# Mutational analysis of a nanobody designed against a Flavobacterium SRPBCC domain protein

Target, an SRPBCC domain-containing protein from Flavobacterium sp.: MTTVSTTIKNKTVAEVWEFFTNPKHVINWNFAGEDWHCPKAENQLEVGKSFTYRMEAKDGESGFNFTGIYTEIEPFSKINYVLADERKILITFTEIENGIEIIEKFDPENENPENLQQEGWQMILNNLKKYIEKN

Starting nanobody (VHH): EVQLVESGGGLVQAGESLRLSCAASGSILSIYDVGWYRQPPGKQREGVAAIGPTGITWYAESVKGRFAISKANAKNTVYLQMNSLRPEDTAVYYCKVWRFTVSYWGQGTQVTVSS

In silico complex, binder last:
Amino acid sequence: MTTVSTTIKNKTVAEVWEFFTNPKHVINWNFAGEDWHCPKAENQLEVGKSFTYRMEAKDGESGFNFTGIYTEIEPFSKINYVLADERKILITFTEIENGIEIIEKFDPENENPENLQQEGWQMILNNLKKYIEKN
Amino acid sequence: EVQLVESGGGLVQAGESLRLSCAASGSILSIYDVGWYRQPPGKQREGVAAIGPTGITWYAESVKGRFAISKANAKNTVYLQMNSLRPEDTAVYYCKVWRFTVSYWGQGTQVTVSS
Repeated sequence: MTTVSTTIKNKTVAEVWEFFTNPKHVINWNFAGEDWHCPKAENQLEVGKSFTYRMEAKDGESGFNFTGIYTEIEPFSKINYVLADERKILITFTEIENGIEIIEKFDPENENPENLQQEGWQMILNNLKKYIEKN
Repeated sequence: EVQLVESGGGLVQAGESLRLSCAASGSILSIYDVGWYRQPPGKQREGVAAIGPTGITWYAESVKGRFAISKANAKNTVYLQMNSLRPEDTAVYYCKVWRFTVSYWGQGTQVTVSS
């Protein structure tokens, strides 16, 4: 599995959870790079239910839906889900000395280089940090 | 729609160099990951080299130190410099751009390396 992480300052884990899971917030951070945006998000945060986040290039030429099905949820602590091809994503939220640590572990796909996949996932987490710490 | 056109393939002798180019429609190389893939005769397509929008690169182990990927965003073009070519580098070389599940492929250019 590939790992990305960030640390959120000056927020409680409940606040970070809200920013991470509520579609009204997800649309502001769930994209990799400033040439992309997330115009729509839907999330049923229950085991066996799904989320769908629409991601689009700002040039209007490309877009896709990012969809997962939840396999485990421990409120304020853990979110696990799978993609359509059964690749796993494991997310933890941990209170640490200087804030909230978010760790995402994911199964990379085998067609494209893993380090470029990791960069994309890390860029999204960096957007999340920026968004949370401004609000 | 994204369009990709490869050029620069051909027949060369082992030890020689070749430079592939991939011209992309629109200003897309700052938006997508881009790379070169190849399909050797009778084998599955495999990754060769890639470069992300921020400039992070990747190379297959078999080409490290011999091949170099680069891009010129102002020209909307990605390059693959192939040095010290070997007969096992013989393949159809494809340009690809992608972001998660979205991808676009070129039609490919043949590279043949004779011994």

The site spans a helical stretch of the target (Asn115 to Ile124), a strand carrying Phe64, and loops that include Trp36 and the acidic Asp35, Asp59, Glu61 and Glu111. All three nanobody CDRs and some framework residues contact it. Numbering is sequential along each chain and follows no antibody scheme.

All structures and binding changes described here are computational predictions, not experimental observations. Each step mutates the nanobody and is compared with the parent sequence, the best design up to that point.

## 1. Asp33Asn

Asp33 in CDR1 rests against target Leu116, close to the like charge of target Glu119. Replacing it with asparagine is predicted to be strongly deleterious.

The model cannot place the variant reliably. Removing a charge repulsion might have been expected to help, and the contacts do not explain the loss.

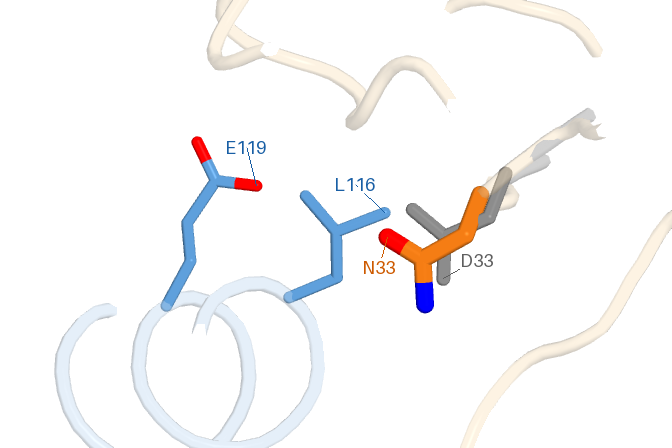
Asp33Asn near target Leu116 and Glu119, with the old side chain gray, the new one orange and target residues blue. These views use one predicted model apiece and draw its polar contacts as dashes; the text follows the consensus of the predictions, so the two can differ.

## 2. Gly52Met, Thr101Phe, Val102Thr and Tyr104His

Gly52 in CDR2 grazes target Leu116. In CDR3, Thr101 brushes target Phe64, Val102 packs against it, and Tyr104 hydrogen-bonds to target Ser62. Together, the mutations are predicted to be neutral, and the parent sequence stays.

Met52 lies against target Leu116 and Glu119, Phe101 reaches target Phe64, Phe66 and Leu83, and Thr102 stays on Phe64. The Ser62 hydrogen bond and some CDR1 packing disappear, so gains and losses may cancel.

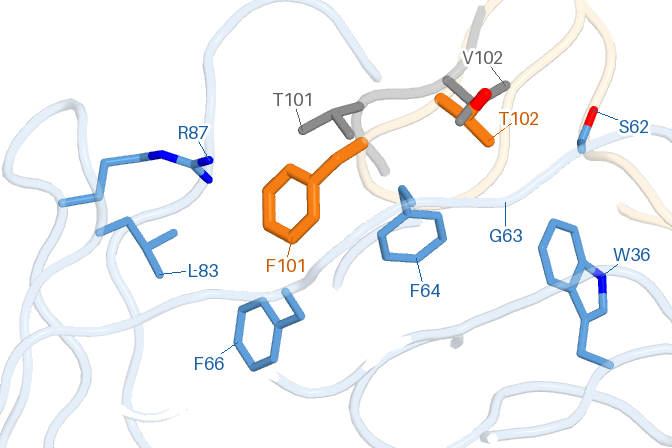
Thr101Phe and Val102Thr with target Ser62, Phe64, Phe66 and Leu83.

## 3. Phe100Leu

Phe100 in CDR3 packs against target Phe64. With leucine here, the nanobody is much less likely to bind, by the model.

No dependable pose emerges. Leucine is hydrophobic but lacks a flat ring, which suggests that aromatic packing helps seat CDR3.

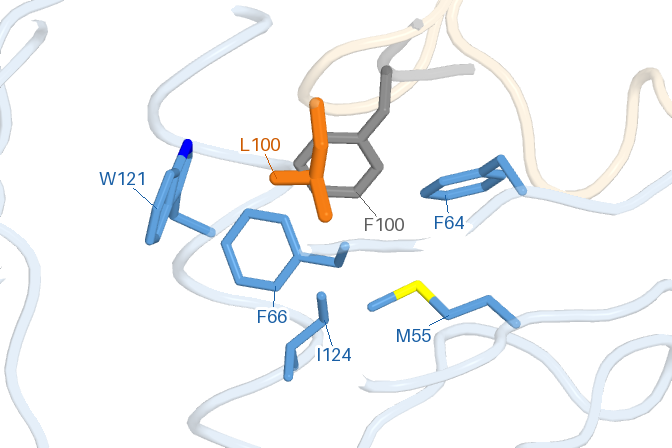
Phe100Leu among target Met55, Phe64, Phe66, Trp121 and Ile124.

## 4. Phe100Val

The same CDR3 ring on target Phe64 now becomes a short, branched side chain. This variant is predicted to bind worse.

Val100 still touches target Phe64, presumably with less surface than the ring offers. Valine costs less than the larger leucine, so size alone cannot explain the preference.

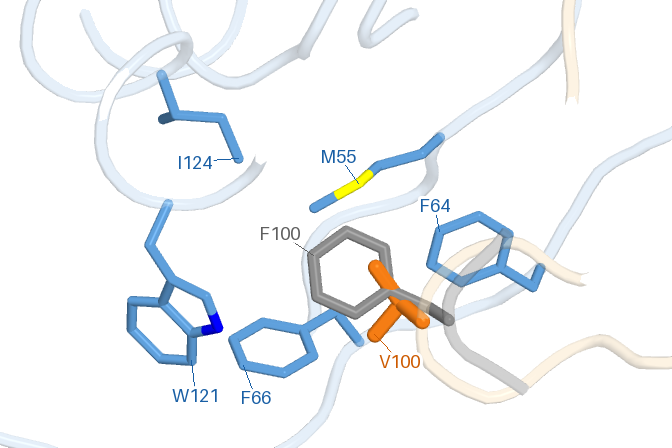
Phe100Val with target Phe64 and neighboring Met55, Phe66, Trp121 and Ile124.

## 5. Gly52Val

Gly52 in CDR2 has no side chain and only skims target Leu116. Valine is predicted to be very harmful.

Val52 packs against Leu116, but the nanobody shifts. Binder Arg45 and Lys96 gain salt bridges to target Glu111 and Glu109, respectively, while CDR1 loses packing on target Asp35 and Leu116. A branch so near the backbone may crowd the helix.

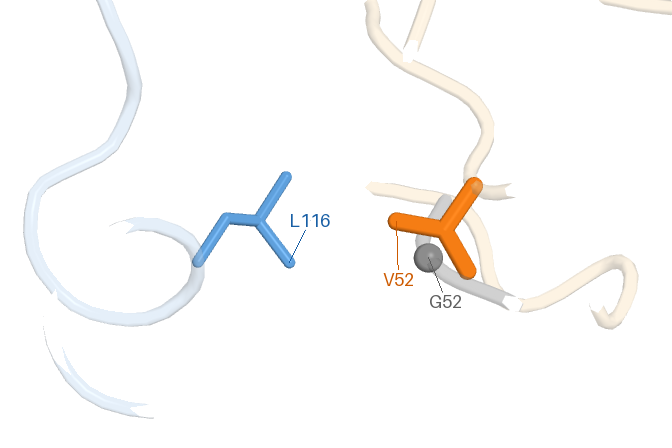
Gly52Val beside target Leu116.

## 6. Val102Thr

Val102 in CDR3 sits against target Phe64, and threonine swaps one of its methyl groups for a hydroxyl. The model predicts much worse binding.

Thr102 keeps that contact and binder Phe100 reaches target Trp121 and Ile124, but binder Tyr104 loses its hydrogen bond to target Ser62. A polar group may suit the aromatic surface poorly. If so, the accompanying mutations in step 2 may have masked the cost.

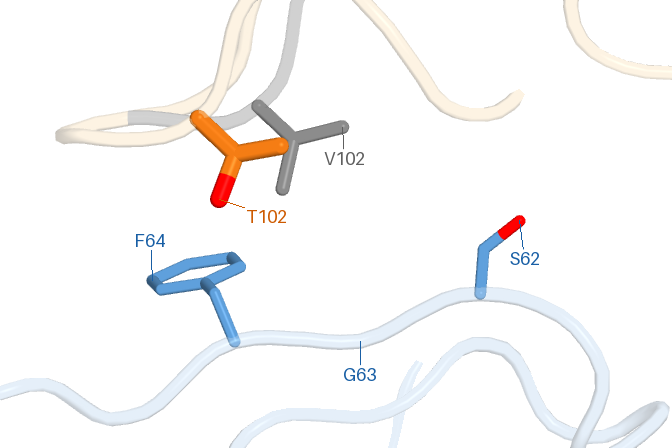
Val102Thr near target Ser62, Gly63 and Phe64.

## 7. Arg99His

Arg99 in CDR3 hydrogen-bonds to the backbone of target Ala32 and leans on target Trp36. Histidine is predicted to be beneficial, and this variant becomes the parent sequence.

His99 gives up the hydrogen bond but packs against target Ala32, Trp36 and Phe64. Binder Phe100 gains contact with target Ala32, Gly120 and Trp121. A compact ring probably fits between the target's aromatic residues better than a long, charged chain, letting its neighbor settle against the helix.

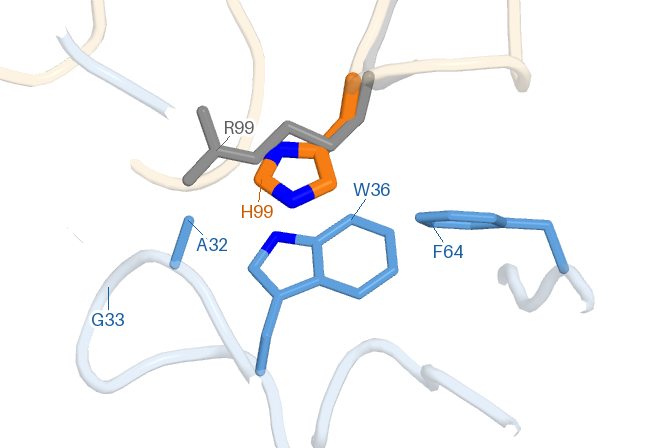
Arg99His with target Ala32, Gly33, Trp36 and Phe64.

## 8. Thr54Asn, Thr57Tyr, Val102Pro and Tyr104Ser

In CDR2, Thr54 hydrogen-bonds to target Glu119, and the Thr57 backbone to target Asn115. In CDR3, Val102 touches target Phe64 and Tyr104 hydrogen-bonds to target Ser62. The combination is predicted to be highly deleterious.

The variant has no trustworthy pose. Proline may distort CDR3 while the other mutations disturb polar contacts, but their effects cannot be separated.

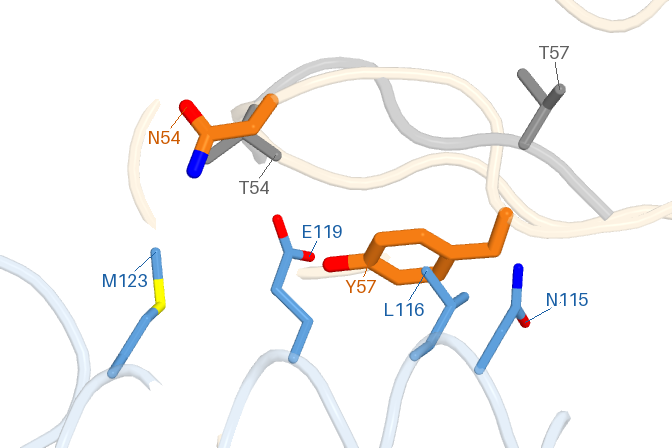
Thr57Tyr and Thr54Asn, superimposed on the parent's pose, near target Asn115, Leu116, Glu119 and Met123.

## 9. Ile31Trp

Ile31 in CDR1 packs against target Asp35 and Trp36, and its backbone hydrogen-bonds to the latter. Tryptophan makes binding less likely, by the model.

Trp31 retains only the Asp35 contact. The bulky indole probably keeps the binder backbone from approaching target Trp36, and it brings no charge to complement the acidic surroundings.

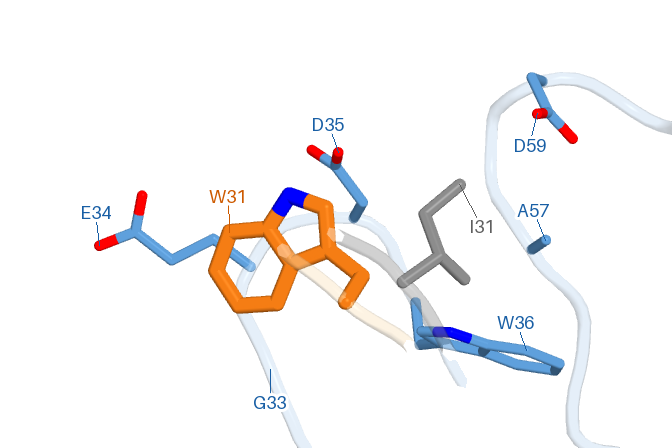
Ile31Trp beside target Glu34, Asp35, Trp36, Ala57 and Asp59.

## 10. Tyr32Arg, Phe100Ile, Val102Tyr and Tyr104Gln

Binder Tyr32 in CDR1 lies on target Trp36 and, like Tyr104 in CDR3, hydrogen-bonds to target Ser62. Binder Phe100 nestles among target Ala32, Phe64, Gly120, Trp121 and Ile124, with Val102 also on Phe64. This set is predicted to bind far worse.

Arg32 stays on target Trp36 and Tyr102 touches target Ser62 and Phe64, but both hydrogen bonds to Ser62 vanish. Ile100 contacts target Phe64, Phe66 and Ile124, losing Ala32, Gly120 and Trp121. Removing the ring at 100 plausibly contributes, as in steps 3 and 4, although it is not isolated here.

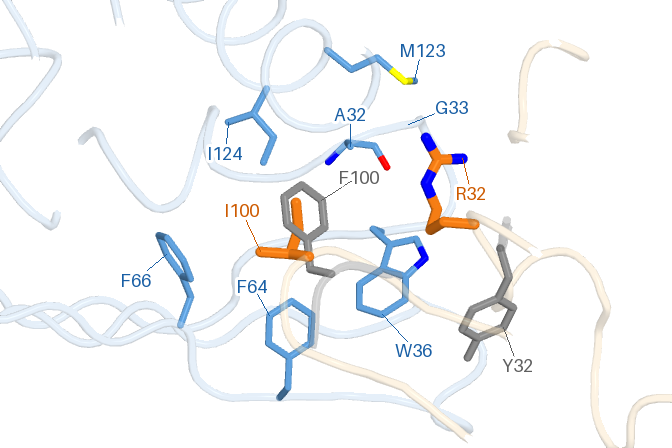
Phe100Ile and Tyr32Arg with target Ala32, Trp36, Phe64, Phe66 and Ile124.

## 11. Ile31Lys

Ile31 in CDR1, which touches target Asp35 and Trp36, is now exchanged for a flexible, positive residue. The mutation is predicted to be helpful and is carried forward with His99.

Lys31 keeps the Asp35 packing and the backbone hydrogen bond to Trp36, and adds salt bridges to target Asp59 and Glu61. Binder Ser30 and Tyr32 gain hydrogen bonds to target Asp35 and Glu61, respectively, while binder Glu1 releases Glu61. Unlike tryptophan, lysine appears slim enough to preserve the backbone contact while reaching the acidic loop.

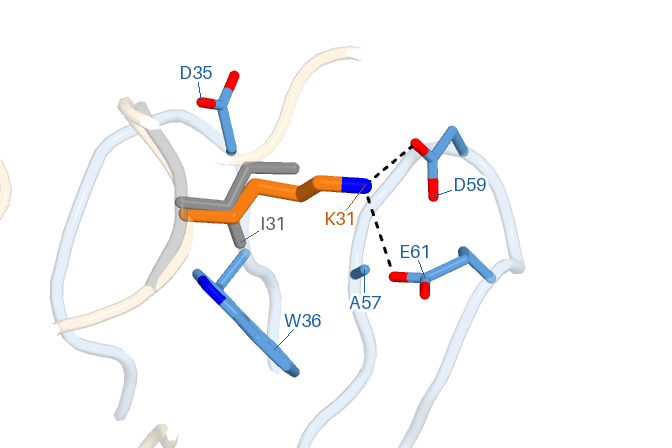
Ile31Lys with target Asp35, Trp36, Ala57, Asp59 and Glu61.

## 12. Ala50Tyr, Gly52Asp, Thr54Val and Ile56Pro

These mutations all fall in CDR2. Ala50 touches target Pro113, Gly52 grazes target Leu116, Thr54 hydrogen-bonds to target Glu119, and Ile56 covers Leu116 and Glu119. Their joint effect is predicted to be severely harmful.

Tyr50 stays on Pro113, but the other new residues make no lasting contact. The pose moves, and binder Lys31 loses its salt bridge to target Glu61. Adding negative charge near target Glu119 while removing a hydroxyl partner could contribute, as could the bulkier tyrosine or rigid proline.

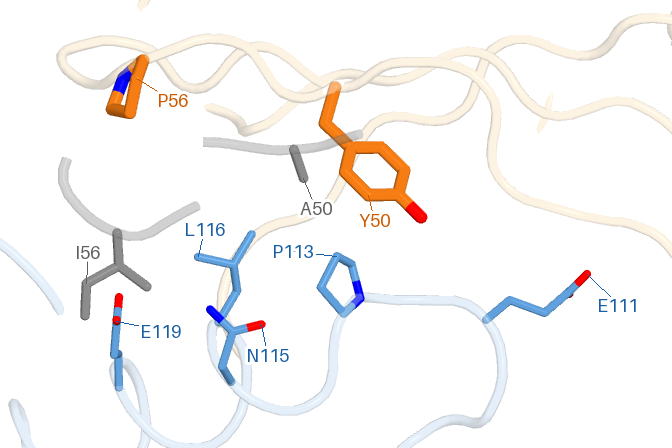
Ala50Tyr and Ile56Pro with target Glu111, Pro113, Asn115, Leu116 and Glu119.

## 13. Ser30Arg

Ser30 in CDR1 hydrogen-bonds to target Asp35. Arginine is predicted to be neutral, leaving the parent sequence in place.

Arg30 forms a salt bridge with the same aspartate. Binder Lys31 gains packing on target Trp36, while binder Tyr32 loses its hydrogen bond to target Glu61. Exchanging one polar interaction for another probably yields little net gain.

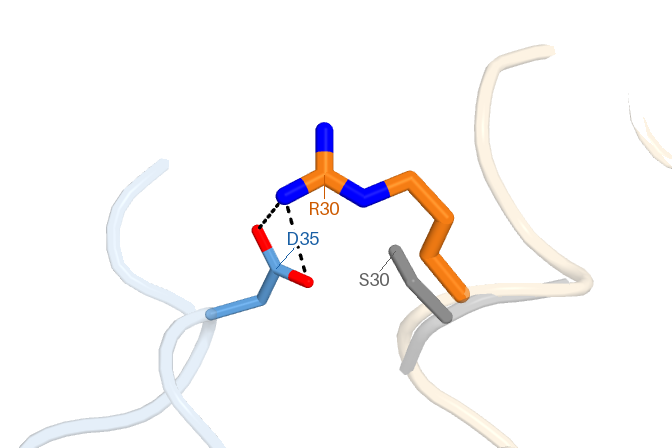
Ser30Arg beside target Asp35.

## 14. Gly52Lys

Gly52 in CDR2, lightly touching target Leu116, is replaced by a long, positive side chain. By the model, the variant is far less likely to bind.

Lys52 packs against Leu116 and forms a salt bridge with target Glu119. However, the nanobody repositions, and CDR1 loses its hydrogen bond to target Asp35 and its polar contacts with target Glu61. The new charge pair may come at the expense of the overall fit. Length alone is an incomplete explanation, since methionine was tolerated alongside other mutations in step 2.

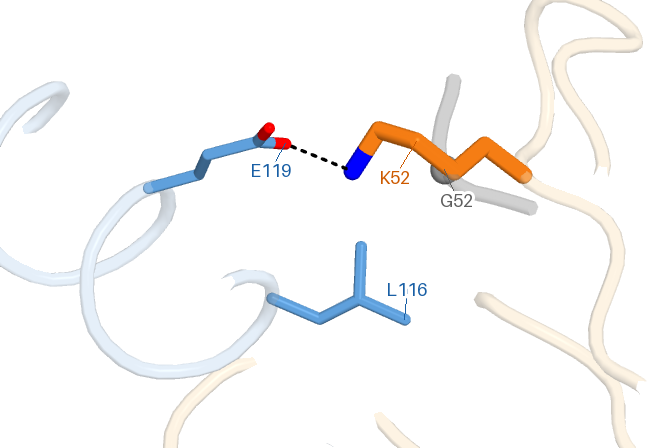
Gly52Lys with target Leu116 and Glu119.

## 15. Phe100Leu

This substitution returns in a parent containing Lys31 and His99, where binder Phe100 contacts target Ala32, Phe64, Gly120, Trp121 and Ile124. It is predicted to be strongly deleterious.

Leu100 touches target Met55, Phe64, Gly120 and Ile124 but misses Ala32 and Trp121. Binder Tyr32 also loses its hydrogen bond to target Glu61. The phenyl ring appears to span this pocket in a way that the aliphatic replacements do not.

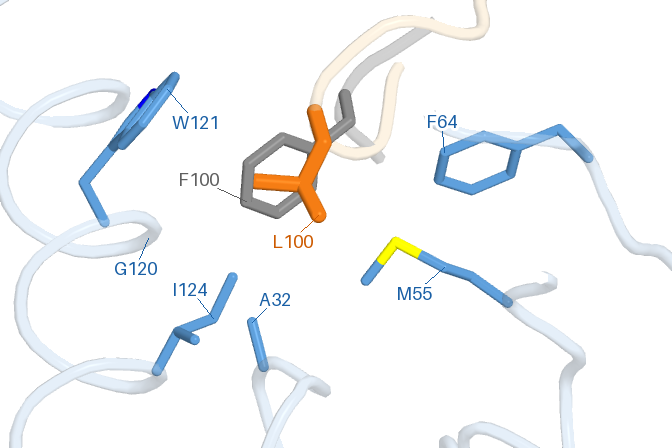
Phe100Leu among target Ala32, Met55, Phe64, Gly120, Trp121 and Ile124.

## 16. Ser30Arg, Tyr32Phe, Gly52Ser and Ile56Leu

In CDR1, Ser30 hydrogen-bonds to target Asp35, while Tyr32 rests on target Trp36 and hydrogen-bonds to target Glu61 and Ser62. In CDR2, Gly52 skims target Leu116, and Ile56 packs against Leu116 and Glu119. The variant is predicted to bind better and becomes the parent sequence.

Arg30 pairs with target Asp35, and Phe32 stays on target Trp36 despite losing the tyrosine's hydrogen bonds. Ser52 touches target Leu116 and hydrogen-bonds to Glu119, while Leu56 extends to target Asn115. A closer fit between CDR2 and the helix is a plausible reason. Ser30Arg alone was predicted to be neutral, and no single mutation can be credited.

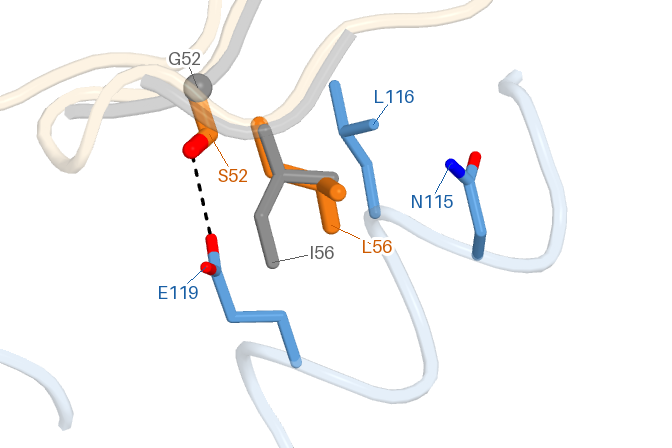
Ile56Leu and Gly52Ser with target Asn115, Leu116 and Glu119.

## 17. Ser52Tyr

Ser52 in CDR2 contacts target Leu116 and hydrogen-bonds to target Glu119. Tyrosine, which carries its hydroxyl on an aromatic ring, is predicted to be very harmful.

The model finds no convincing placement. The rigid ring is probably too large for the space beside the helix, and its hydroxyl too distant to replace that of serine.

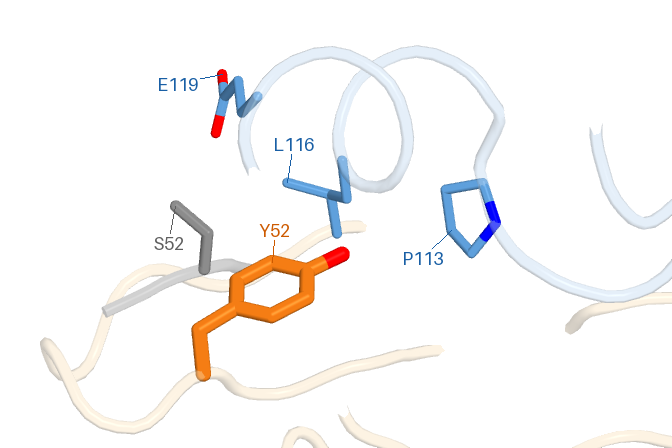
Ser52Tyr near target Pro113, Leu116 and Glu119.

## 18. Ser52Trp

The same CDR2 serine, next to target Leu116 and Glu119, is changed to tryptophan. Predicted binding is much worse.

The pose is again unresolved, consistent with limited room for a broad, rigid side chain.

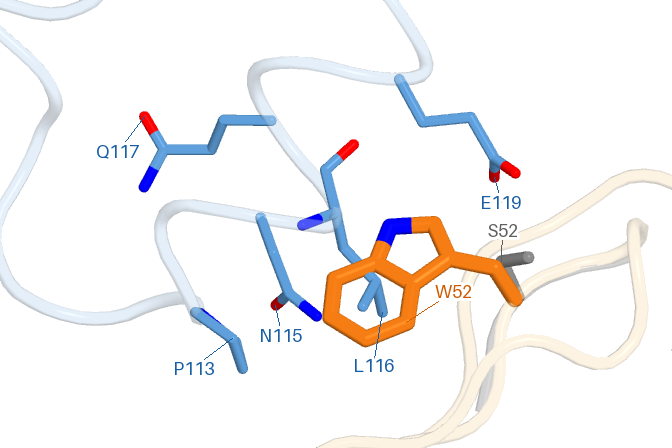
Ser52Trp, overlaid on the parent's pose, with target Pro113, Asn115, Leu116, Gln117 and Glu119.

## Final design and requirements of the site

The best design comes from step 16 and carries Ser30Arg, Ile31Lys, Tyr32Phe, Gly52Ser, Ile56Leu and Arg99His. It is predicted to bind far better than the starting nanobody, and the model is confident of its interface.

Final sequence: EVQLVESGGGLVQAGESLRLSCAASGSILRKFDVGWYRQPPGKQREGVAAISPTGLTWYAESVKGRFAISKANAKNTVYLQMNSLRPEDTAVYYCKVWHFTVSYWGQGTQVTVSS

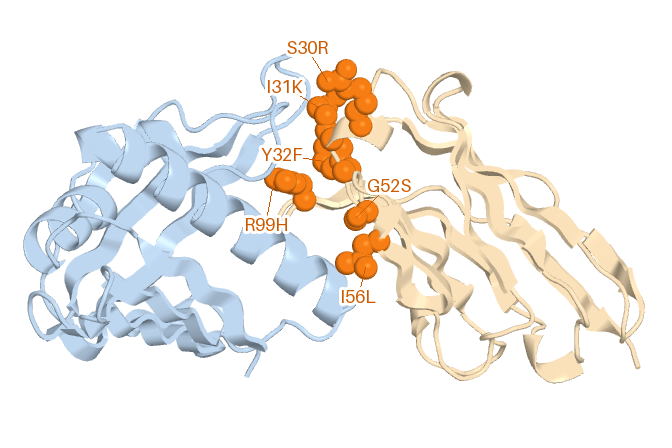
The final complex, with the target pale blue, the binder pale orange and side chains that differ from the start as orange spheres.

In CDR3, the predictions favor compact rings and nonpolar packing: His99 against target Trp36 and Phe64, Phe100 between target Phe64 and the helix, and Val102 on Phe64. They disfavor aliphatic residues at 100 and threonine alone at 102.

In CDR1, they favor Lys31, which reaches target Asp59 and Glu61 while keeping its backbone hydrogen bond to target Trp36. Arg30 and Phe32 are compatible with this fit, whereas Trp31 and Asn33 are best avoided.

In CDR2, the favored arrangement has small hydroxyl side chains at 52 and 54 facing target Glu119, with Leu56 along the helix, although these are supported only in combination. Valine, lysine, tyrosine and tryptophan at 52 are all disfavored. Binder Tyr37, Trp58, Lys96 and Trp98 hold the region from target Glu111 to Leu116, but are untested by mutation. Overall, the predictions favor added contacts that preserve the existing pose over those that displace it.